# Fitting a nanobody to a dinitrogenase iron-molybdenum cofactor biosynthesis protein

How can a binder cover greasy side chains while satisfying the charges around them? This site, on a dinitrogenase iron-molybdenum cofactor biosynthesis protein from Treponema, mixes leucines and aromatic rings with glutamates, lysines and arginines.

Target sequence: MAYKIAIGTSDKKSVNLHFGEIESVSVYEVNESDGSYSFLEERKITRDPEKEECESGCSCGSNFAVKVGEVVSDCTYFLVAKIGPKPHRLLQENKVNCLEAPFEIEEAVSKLNGYYISHKKRESHVF

Starting nanobody: QVQLVESGGGLVQVGGSLRLSCVVSGSVSFTGYIGWYRQAPGKRREMVADIGFFGITNYAGSVKGRFTISRDNAKKTSYLQMNNVKPEDTGVYYCRLEYEDDYWGQGTQVTVSS

Structure prediction before any mutation:
Amino acid sequence: MAYKIAIGTSDKKSVNLHFGEIESVSVYEVNESDGSYSFLEERKITRDPEKEECESGCSCGSNFAVKVGEVVSDCTYFLVAKIGPKPHRLLQENKVNCLEAPFEIEEAVSKLNGYYISHKKRESHVF
Amino acid sequence: QVQLVESGGGLVQVGGSLRLSCVVSGSVSFTGYIGWYRQAPGKRREMVADIGFFGITNYAGSVKGRFTISRDNAKKTSYLQMNNVKPEDTGVYYCRLEYEDDYWGQGTQVTVSS
Repeated sequence: MAYKIAIGTSDKKSVNLHFGEIESVSVYEVNESDGSYSFLEERKITRDPEKEECESGCSCGSNFAVKVGEVVSDCTYFLVAKIGPKPHRLLQENKVNCLEAPFEIEEAVSKLNGYYISHKKRESHVF
Repeated sequence: QVQLVESGGGLVQVGGSLRLSCVVSGSVSFTGYIGWYRQAPGKRREMVADIGFFGITNYAGSVKGRFTISRDNAKKTSYLQMNNVKPEDTGVYYCRLEYEDDYWGQGTQVTVSS
């Protein structure tokens, strides 16, 4: 069986983009049995061209976080180098499991798949 | 049912050490941030430390260099090593797991005596 992950990457080797820098995400398919993974596609994040200034630190990034969440909604995990607490919470509220993994994609996928397999039966719910 | 159970609290002398544990059980993914918050009587609950799935840590300035947070993802457990404790570290320590929603433990009392 397999699952999808979305990654903020500019070089397809490392998870090197901060959430706010993302213009597209790279989507990979991970084979559960051996943790091998293959590139599926790149998905662009469409920005709102009429972004208004926030007067009081209101949700300037919330529209962007919602759009990213929609783009990666079929992915089990979404990896970025760094994400602030507010957009992170918005993604979690929209059932997007975003993880900070500022290192090589291969290492991140290996560790994540090891956890996924070990806890699959105990955590096999609506995901 | 998701449960967070803290342990390791108690009485510790100023300058001493204490290790807190939080075990997460139930139908929840242990991929979110897990952390420790504390509340002294008459004060607001404040963040002490948290740690991401891959080990990225954040500390309150008041505990930086004295406390160390860690996690064991296989055991769904977080640890807070409290060294060189001070009277102001007295309070109820709560474990928090951030995954889709906030999950909180019942708390464990830490009392620093002089």

All structures and binding outcomes here come from evaluating computer models of the interface, not from measurement. Numbering is sequential along each chain rather than by antibody convention. Each variant adds mutations to the template, the best design so far, and is compared with it.

## Variant 1

Q: Binder Thr31, in CDR1, hydrogen-bonds to target Asn97 and rests against Tyr115. What does T31S do?

A: Computed binding goes down sharply, and no reliable pose emerges. Serine keeps the hydroxyl, so threonine's methyl probably matters, either for packing or for orienting the hydrogen bond.

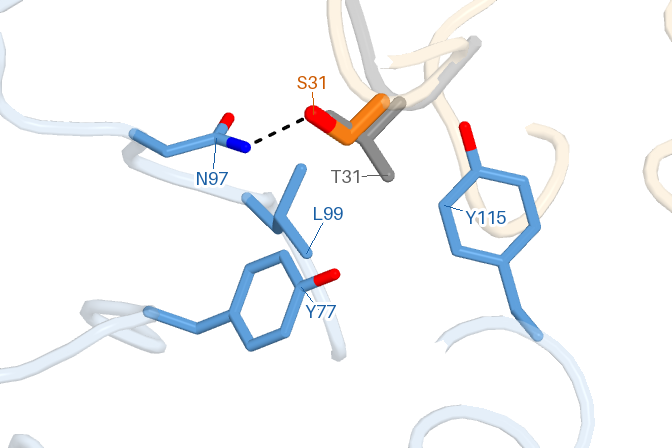
T31S beside target Asn97 and Tyr115, with the old side chain gray, the new one orange and target residues blue. Dashes in these pictures mark polar contacts in a single prediction; the description keeps to bonds found in a majority of the models.

## Variant 2

Q: In CDR2, binder Phe53 touches target Leu112 and Tyr115, while Phe54 nestles among Leu99, Ala101, Phe103, Ala108, Lys111 and Leu112. What follows from F53L+F54L?

A: Computed binding goes far down, leaving the complex uncertain. Leucine is hydrophobic but may fill this surface less well than a flat ring. Either mutation could be responsible.

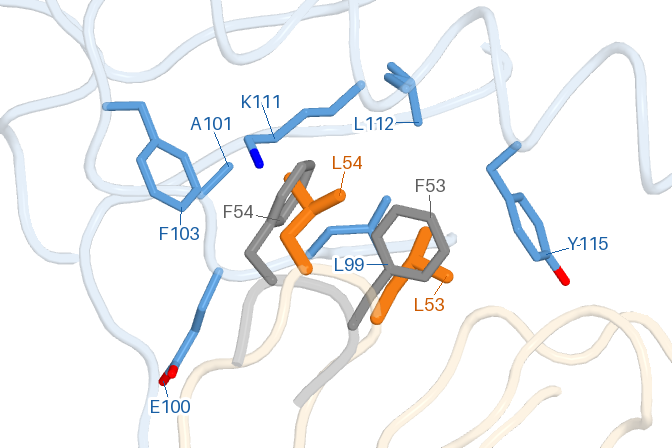
F53L+F54L with target Leu99, Phe103, Leu112 and Tyr115.

## Variant 3

Q: Binder Tyr33, in CDR1, lies against target Glu100 and hydrogen-bonds to it; Phe54 occupies the hydrophobic pocket. How does Y33D+F54W fare?

A: Computed binding goes down heavily, with no dependable placement. Aspartate might repel target Glu100, tryptophan might crowd the pocket, or both.

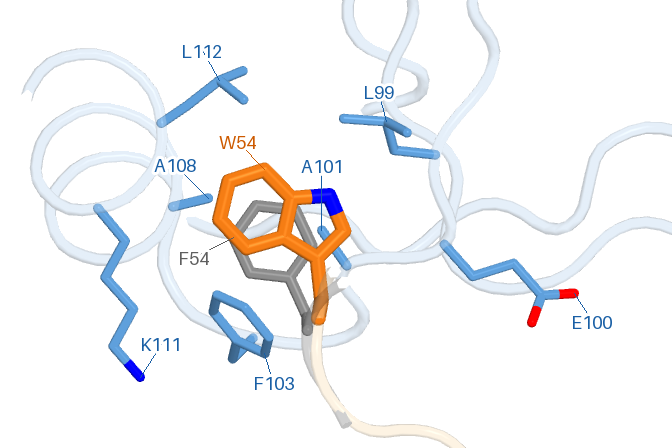
F54W, overlaid on the template's pose, among target Leu99, Phe103 and Leu112.

## Variant 4

Q: Binder Phe30, in CDR1, meets target Tyr115 through packing and a backbone hydrogen bond. Asn58, in CDR2, has no lasting partner. What about F30M+N58K?

A: Computed binding goes up, and this becomes the template. Met30 keeps both interactions, while Lys58 grazes target Ile83 and Glu100. Binder Tyr33 gains target His88 and Phe53 gains Leu99, although framework contacts with target Tyr115 and His119 disappear. Flexible methionine or a positive charge near the glutamate could help, but their effects cannot be separated.

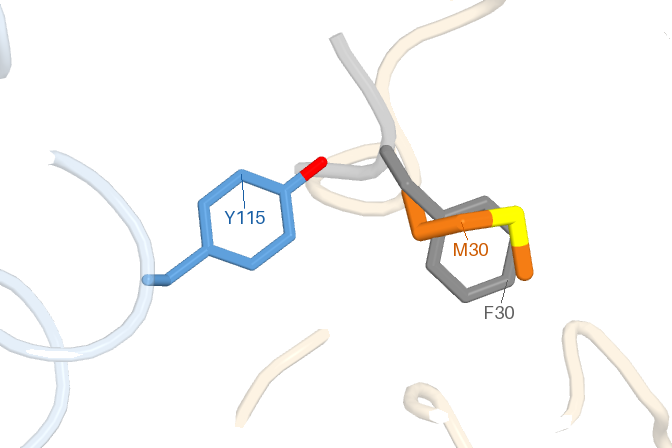
F30M beside target Tyr115.

## Variant 5

Q: Binder Lys58 brushes target Ile83 and Glu100, and CDR3's Glu98 lightly touches target His88, Arg89 and Gln92. What happens with K58M+E98L?

A: Computed binding goes down steeply, and the pose is unresolved. Both mutations remove a charge near an opposite one, so even these light contacts may carry useful attraction.

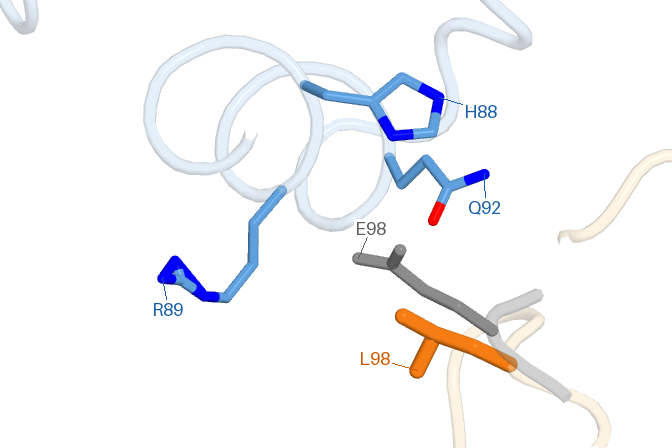
E98L near target His88, Arg89 and Gln92.

## Variant 6

Q: Binder Glu100, in CDR3, now only skims target Gln92 and Lys95. What does E100R bring?

A: Computed binding goes up, making this the template. Arg100 hydrogen-bonds to target Gln92 through the backbone and lies against Lys95. Charge alone would favor glutamate beside lysine, so the gain plausibly comes from arginine's long chain and the way the loop sits.

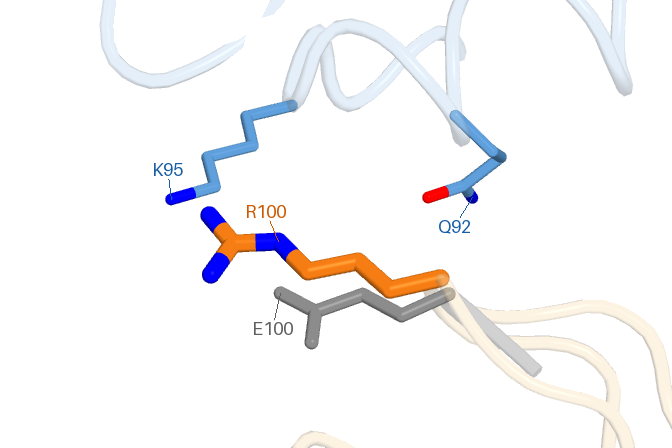
E100R with target Gln92 and Lys95.

## Variant 7

Q: Binder Phe54 still fills its pocket, and CDR3's Asp102 forms a salt bridge with target Arg89. What is the effect of F54L+D102G?

A: Computed binding goes down a long way, and the model cannot place the nanobody with confidence. A smaller pocket residue, a missing charge and a floppier loop are all possible causes.

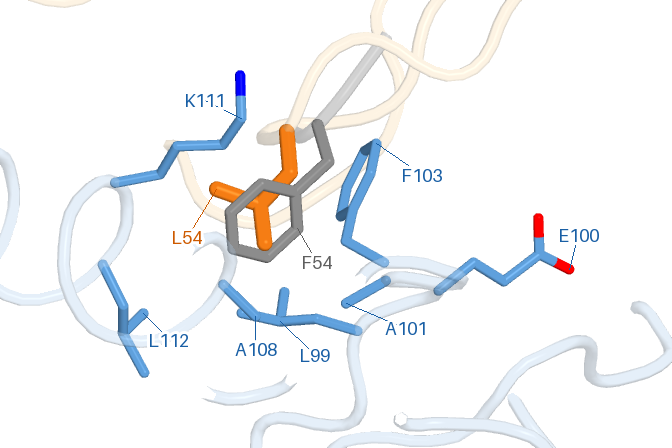
F54L among target Leu99, Phe103, Ala108 and Leu112.

## Variant 8

Q: In CDR1, binder Ser27 just reaches target Glu123, and Val28 brushes Tyr115, His119 and Glu123. How does S27K+V28H compare?

A: Computed binding goes down. Lys27 finds no stable partner, and His28 retains only a light touch on target His119. A lysine near a glutamate evidently does not guarantee a salt bridge.

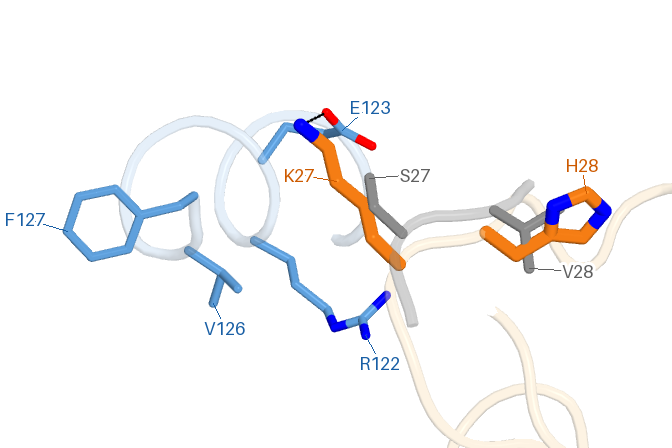
S27K+V28H with target Arg122, Glu123 and Phe127.

## Variant 9

Q: Binder Ser29, in CDR1, grazes target Asn97, Tyr115 and His119, while Met30 holds Tyr115. What comes of S29P+M30F?

A: Computed binding goes down. Phe30 makes the same contacts as methionine, and Pro29 skims target Tyr115 and Glu123. The contacts explain little; proline may constrain the loop, or methionine may fit better.

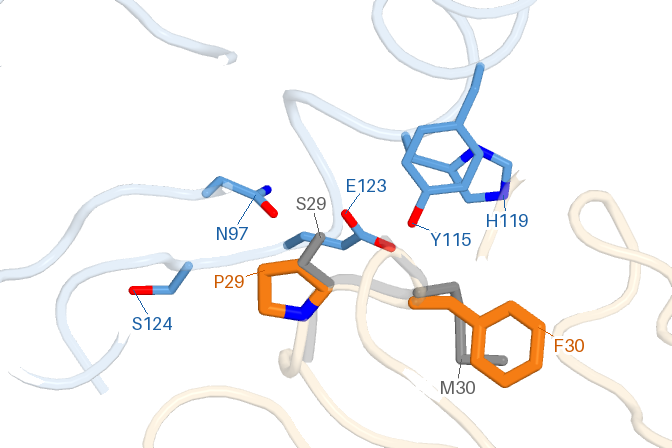
S29P+M30F near target Tyr115, His119 and Glu123.

## Variant 10

Q: Binder Ser29 makes only those faint contacts, and CDR3's Arg96 sits near the like-charged target Arg89. What does S29R+R96E do?

A: Computed binding goes down markedly. Arg29 lies against target Phe127, but Glu96 finds no steady partner. Binder Tyr99 gains target Val126. Binder Arg100 trades its hydrogen bond to target Gln92 for one to Phe127's backbone and sits close to positive Lys95. This CDR3 rearrangement may outweigh any relief of repulsion.

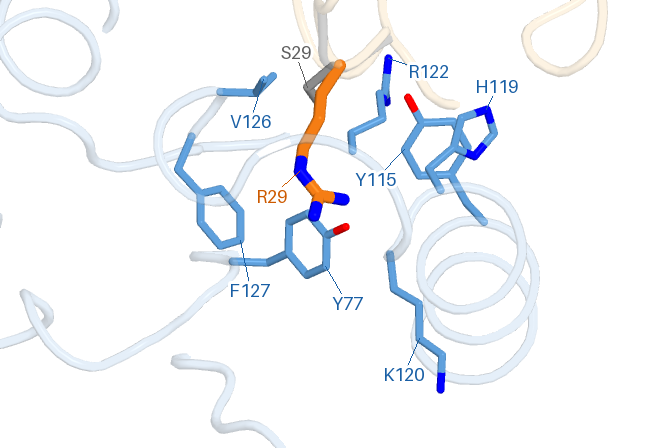
S29R with target Tyr115, His119 and Phe127.

## Variant 11

Q: Binder Ser27 lightly touches target Glu123, and Phe54 sits in the pocket. Where does S27Y+F54D lead?

A: Computed binding goes down severely, without a trustworthy pose. Burying aspartate among hydrophobic groups costs it its water, which is the likelier problem, though Tyr27 may contribute.

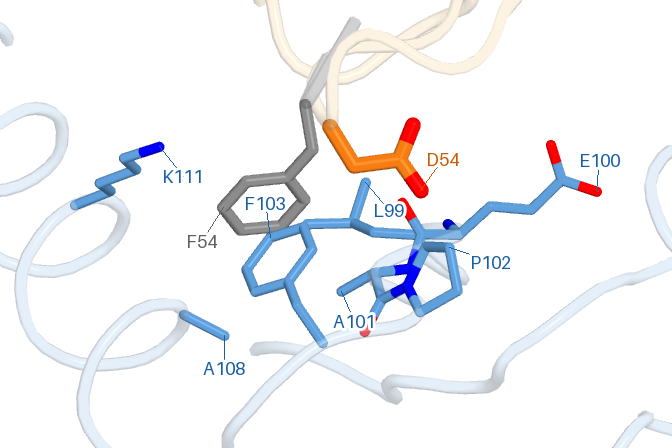
F54D, superimposed on the template's pose, among target Leu99, Phe103 and Ala108.

## Variant 12

Q: Binder Glu98 now forms a salt bridge with target Arg89, while Arg100 engages Gln92 and Lys95. What about E98L+R100E?

A: Computed binding goes far down. Leu98 only grazes target His88 and Gln92, and binder Glu100 loses arginine's firmer contacts. The drop exceeds the gain in variant 6, suggesting that the lost salt bridge also matters.

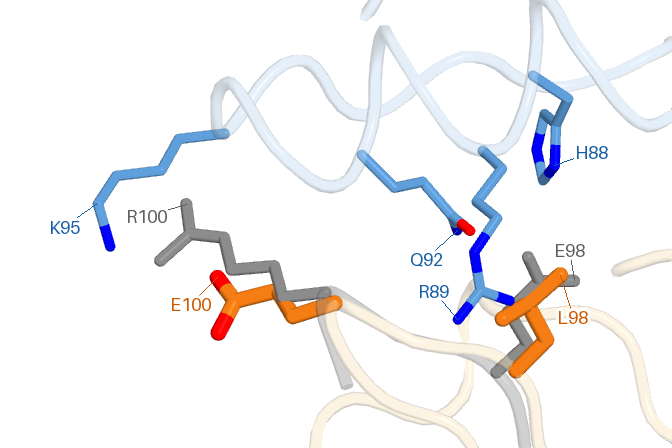
E98L+R100E with target His88, Arg89, Gln92 and Lys95.

## Variant 13

Q: Binder Phe53 covers target Leu99, Leu112 and Tyr115, and CDR3's Tyr99 brushes target Gln92 and Asn97. How does F53V+Y99E fare?

A: Computed binding goes down greatly, and no clear complex emerges. Valine is probably too short to span the patch, but replacing Tyr99's ring with a charge could also hurt.

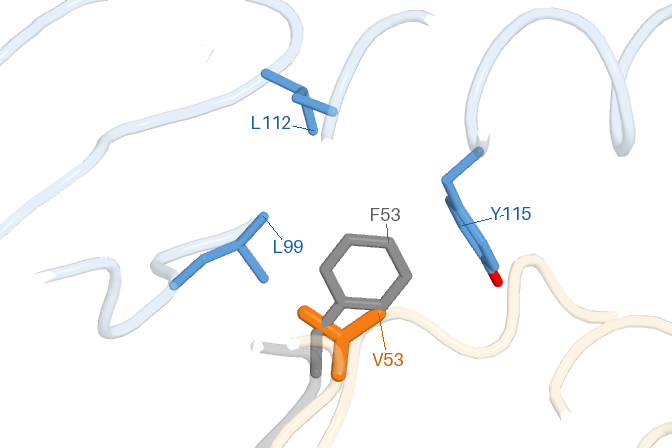
F53V beside target Leu99, Leu112 and Tyr115.

## Variant 14

Q: Binder Tyr33 lies against target His88 and Glu100, hydrogen-bonding to the latter, and Phe53 covers the same patch as before. What follows from Y33N+F53W?

A: Computed binding goes up, giving a new template. Asn33 merely skims target His88, while Trp53 lies against Lys111, Leu112 and Tyr115. Binder Lys58 now forms a salt bridge with target Glu100 and hydrogen-bonds to Ile83's backbone, and binder Ser29 hydrogen-bonds to target Glu123. The broader ring may cover more surface, and the smaller Asn33 may make room for Lys58; neither mutation is tested alone.

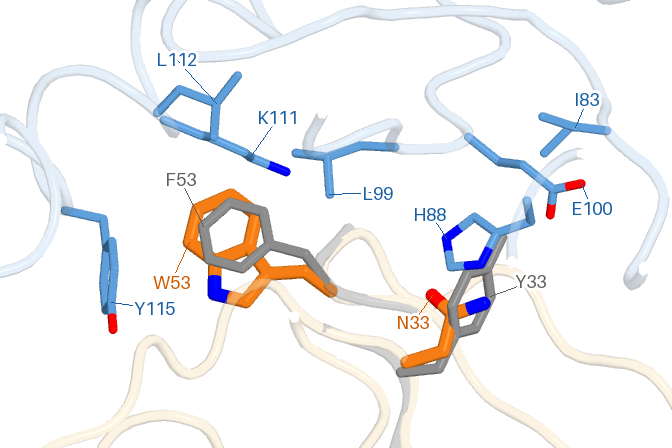
Y33N+F53W with target His88, Glu100, Lys111, Leu112 and Tyr115.

## Variant 15

Q: Binder Thr31 still engages target Asn97 and Tyr115, and Phe54 retains its pocket. What does T31S+F54L do?

A: Computed binding goes down sharply, with the pose in doubt. T31S alone does this in variant 1, so the result says little about leucine's share.

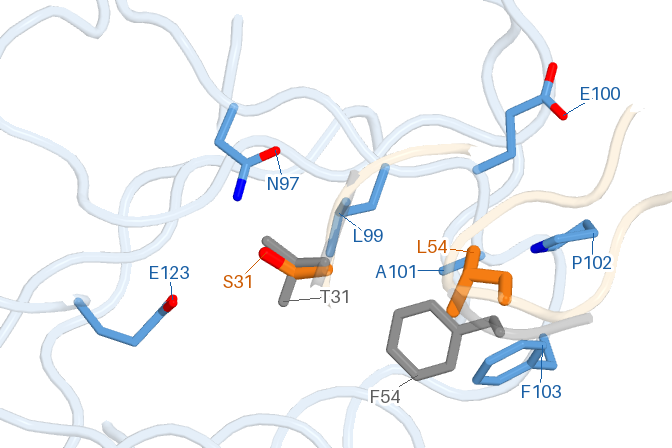
T31S+F54L, laid onto the template's pose, near target Asn97, Leu99 and Phe103.

## What the predictions favor

The best design is variant 14, which carries F30M+Y33N+F53W+N58K+E100R. Its computed binding is far above the start, and its modelled interface is confident.

Final nanobody: QVQLVESGGGLVQVGGSLRLSCVVSGSVSMTGNIGWYRQAPGKRREMVADIGWFGITKYAGSVKGRFTISRDNAKKTSYLQMNNVKPEDTGVYYCRLEYRDDYWGQGTQVTVSS

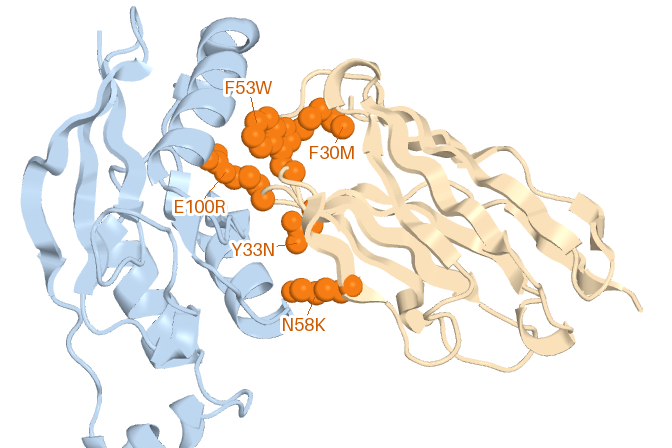
The final complex, with the target pale blue, the binder pale orange and side chains that differ from the start as orange spheres.

The predictions favor an aromatic core in CDR2: phenylalanine at binder position 54, in the pocket around target Leu99, Phe103 and Leu112, and a large ring at 53 against target Tyr115. In CDR1 they favor threonine at 31, bonded to target Asn97, with methionine at 30 and serine at 29.

Around that core, they favor binder Lys58 facing target Glu100, perhaps helped by a small neutral residue at 33, and binder Glu98 and Asp102 facing target Arg89. Binder position 100 does better with arginine than glutamate, despite the nearby lysine.

They argue against trimming Thr31, shrinking Phe53, replacing Phe54, removing paired charges, or adding charges on proximity alone. Only the Thr31 warning rests on a single mutation; the others are inferred from pairs.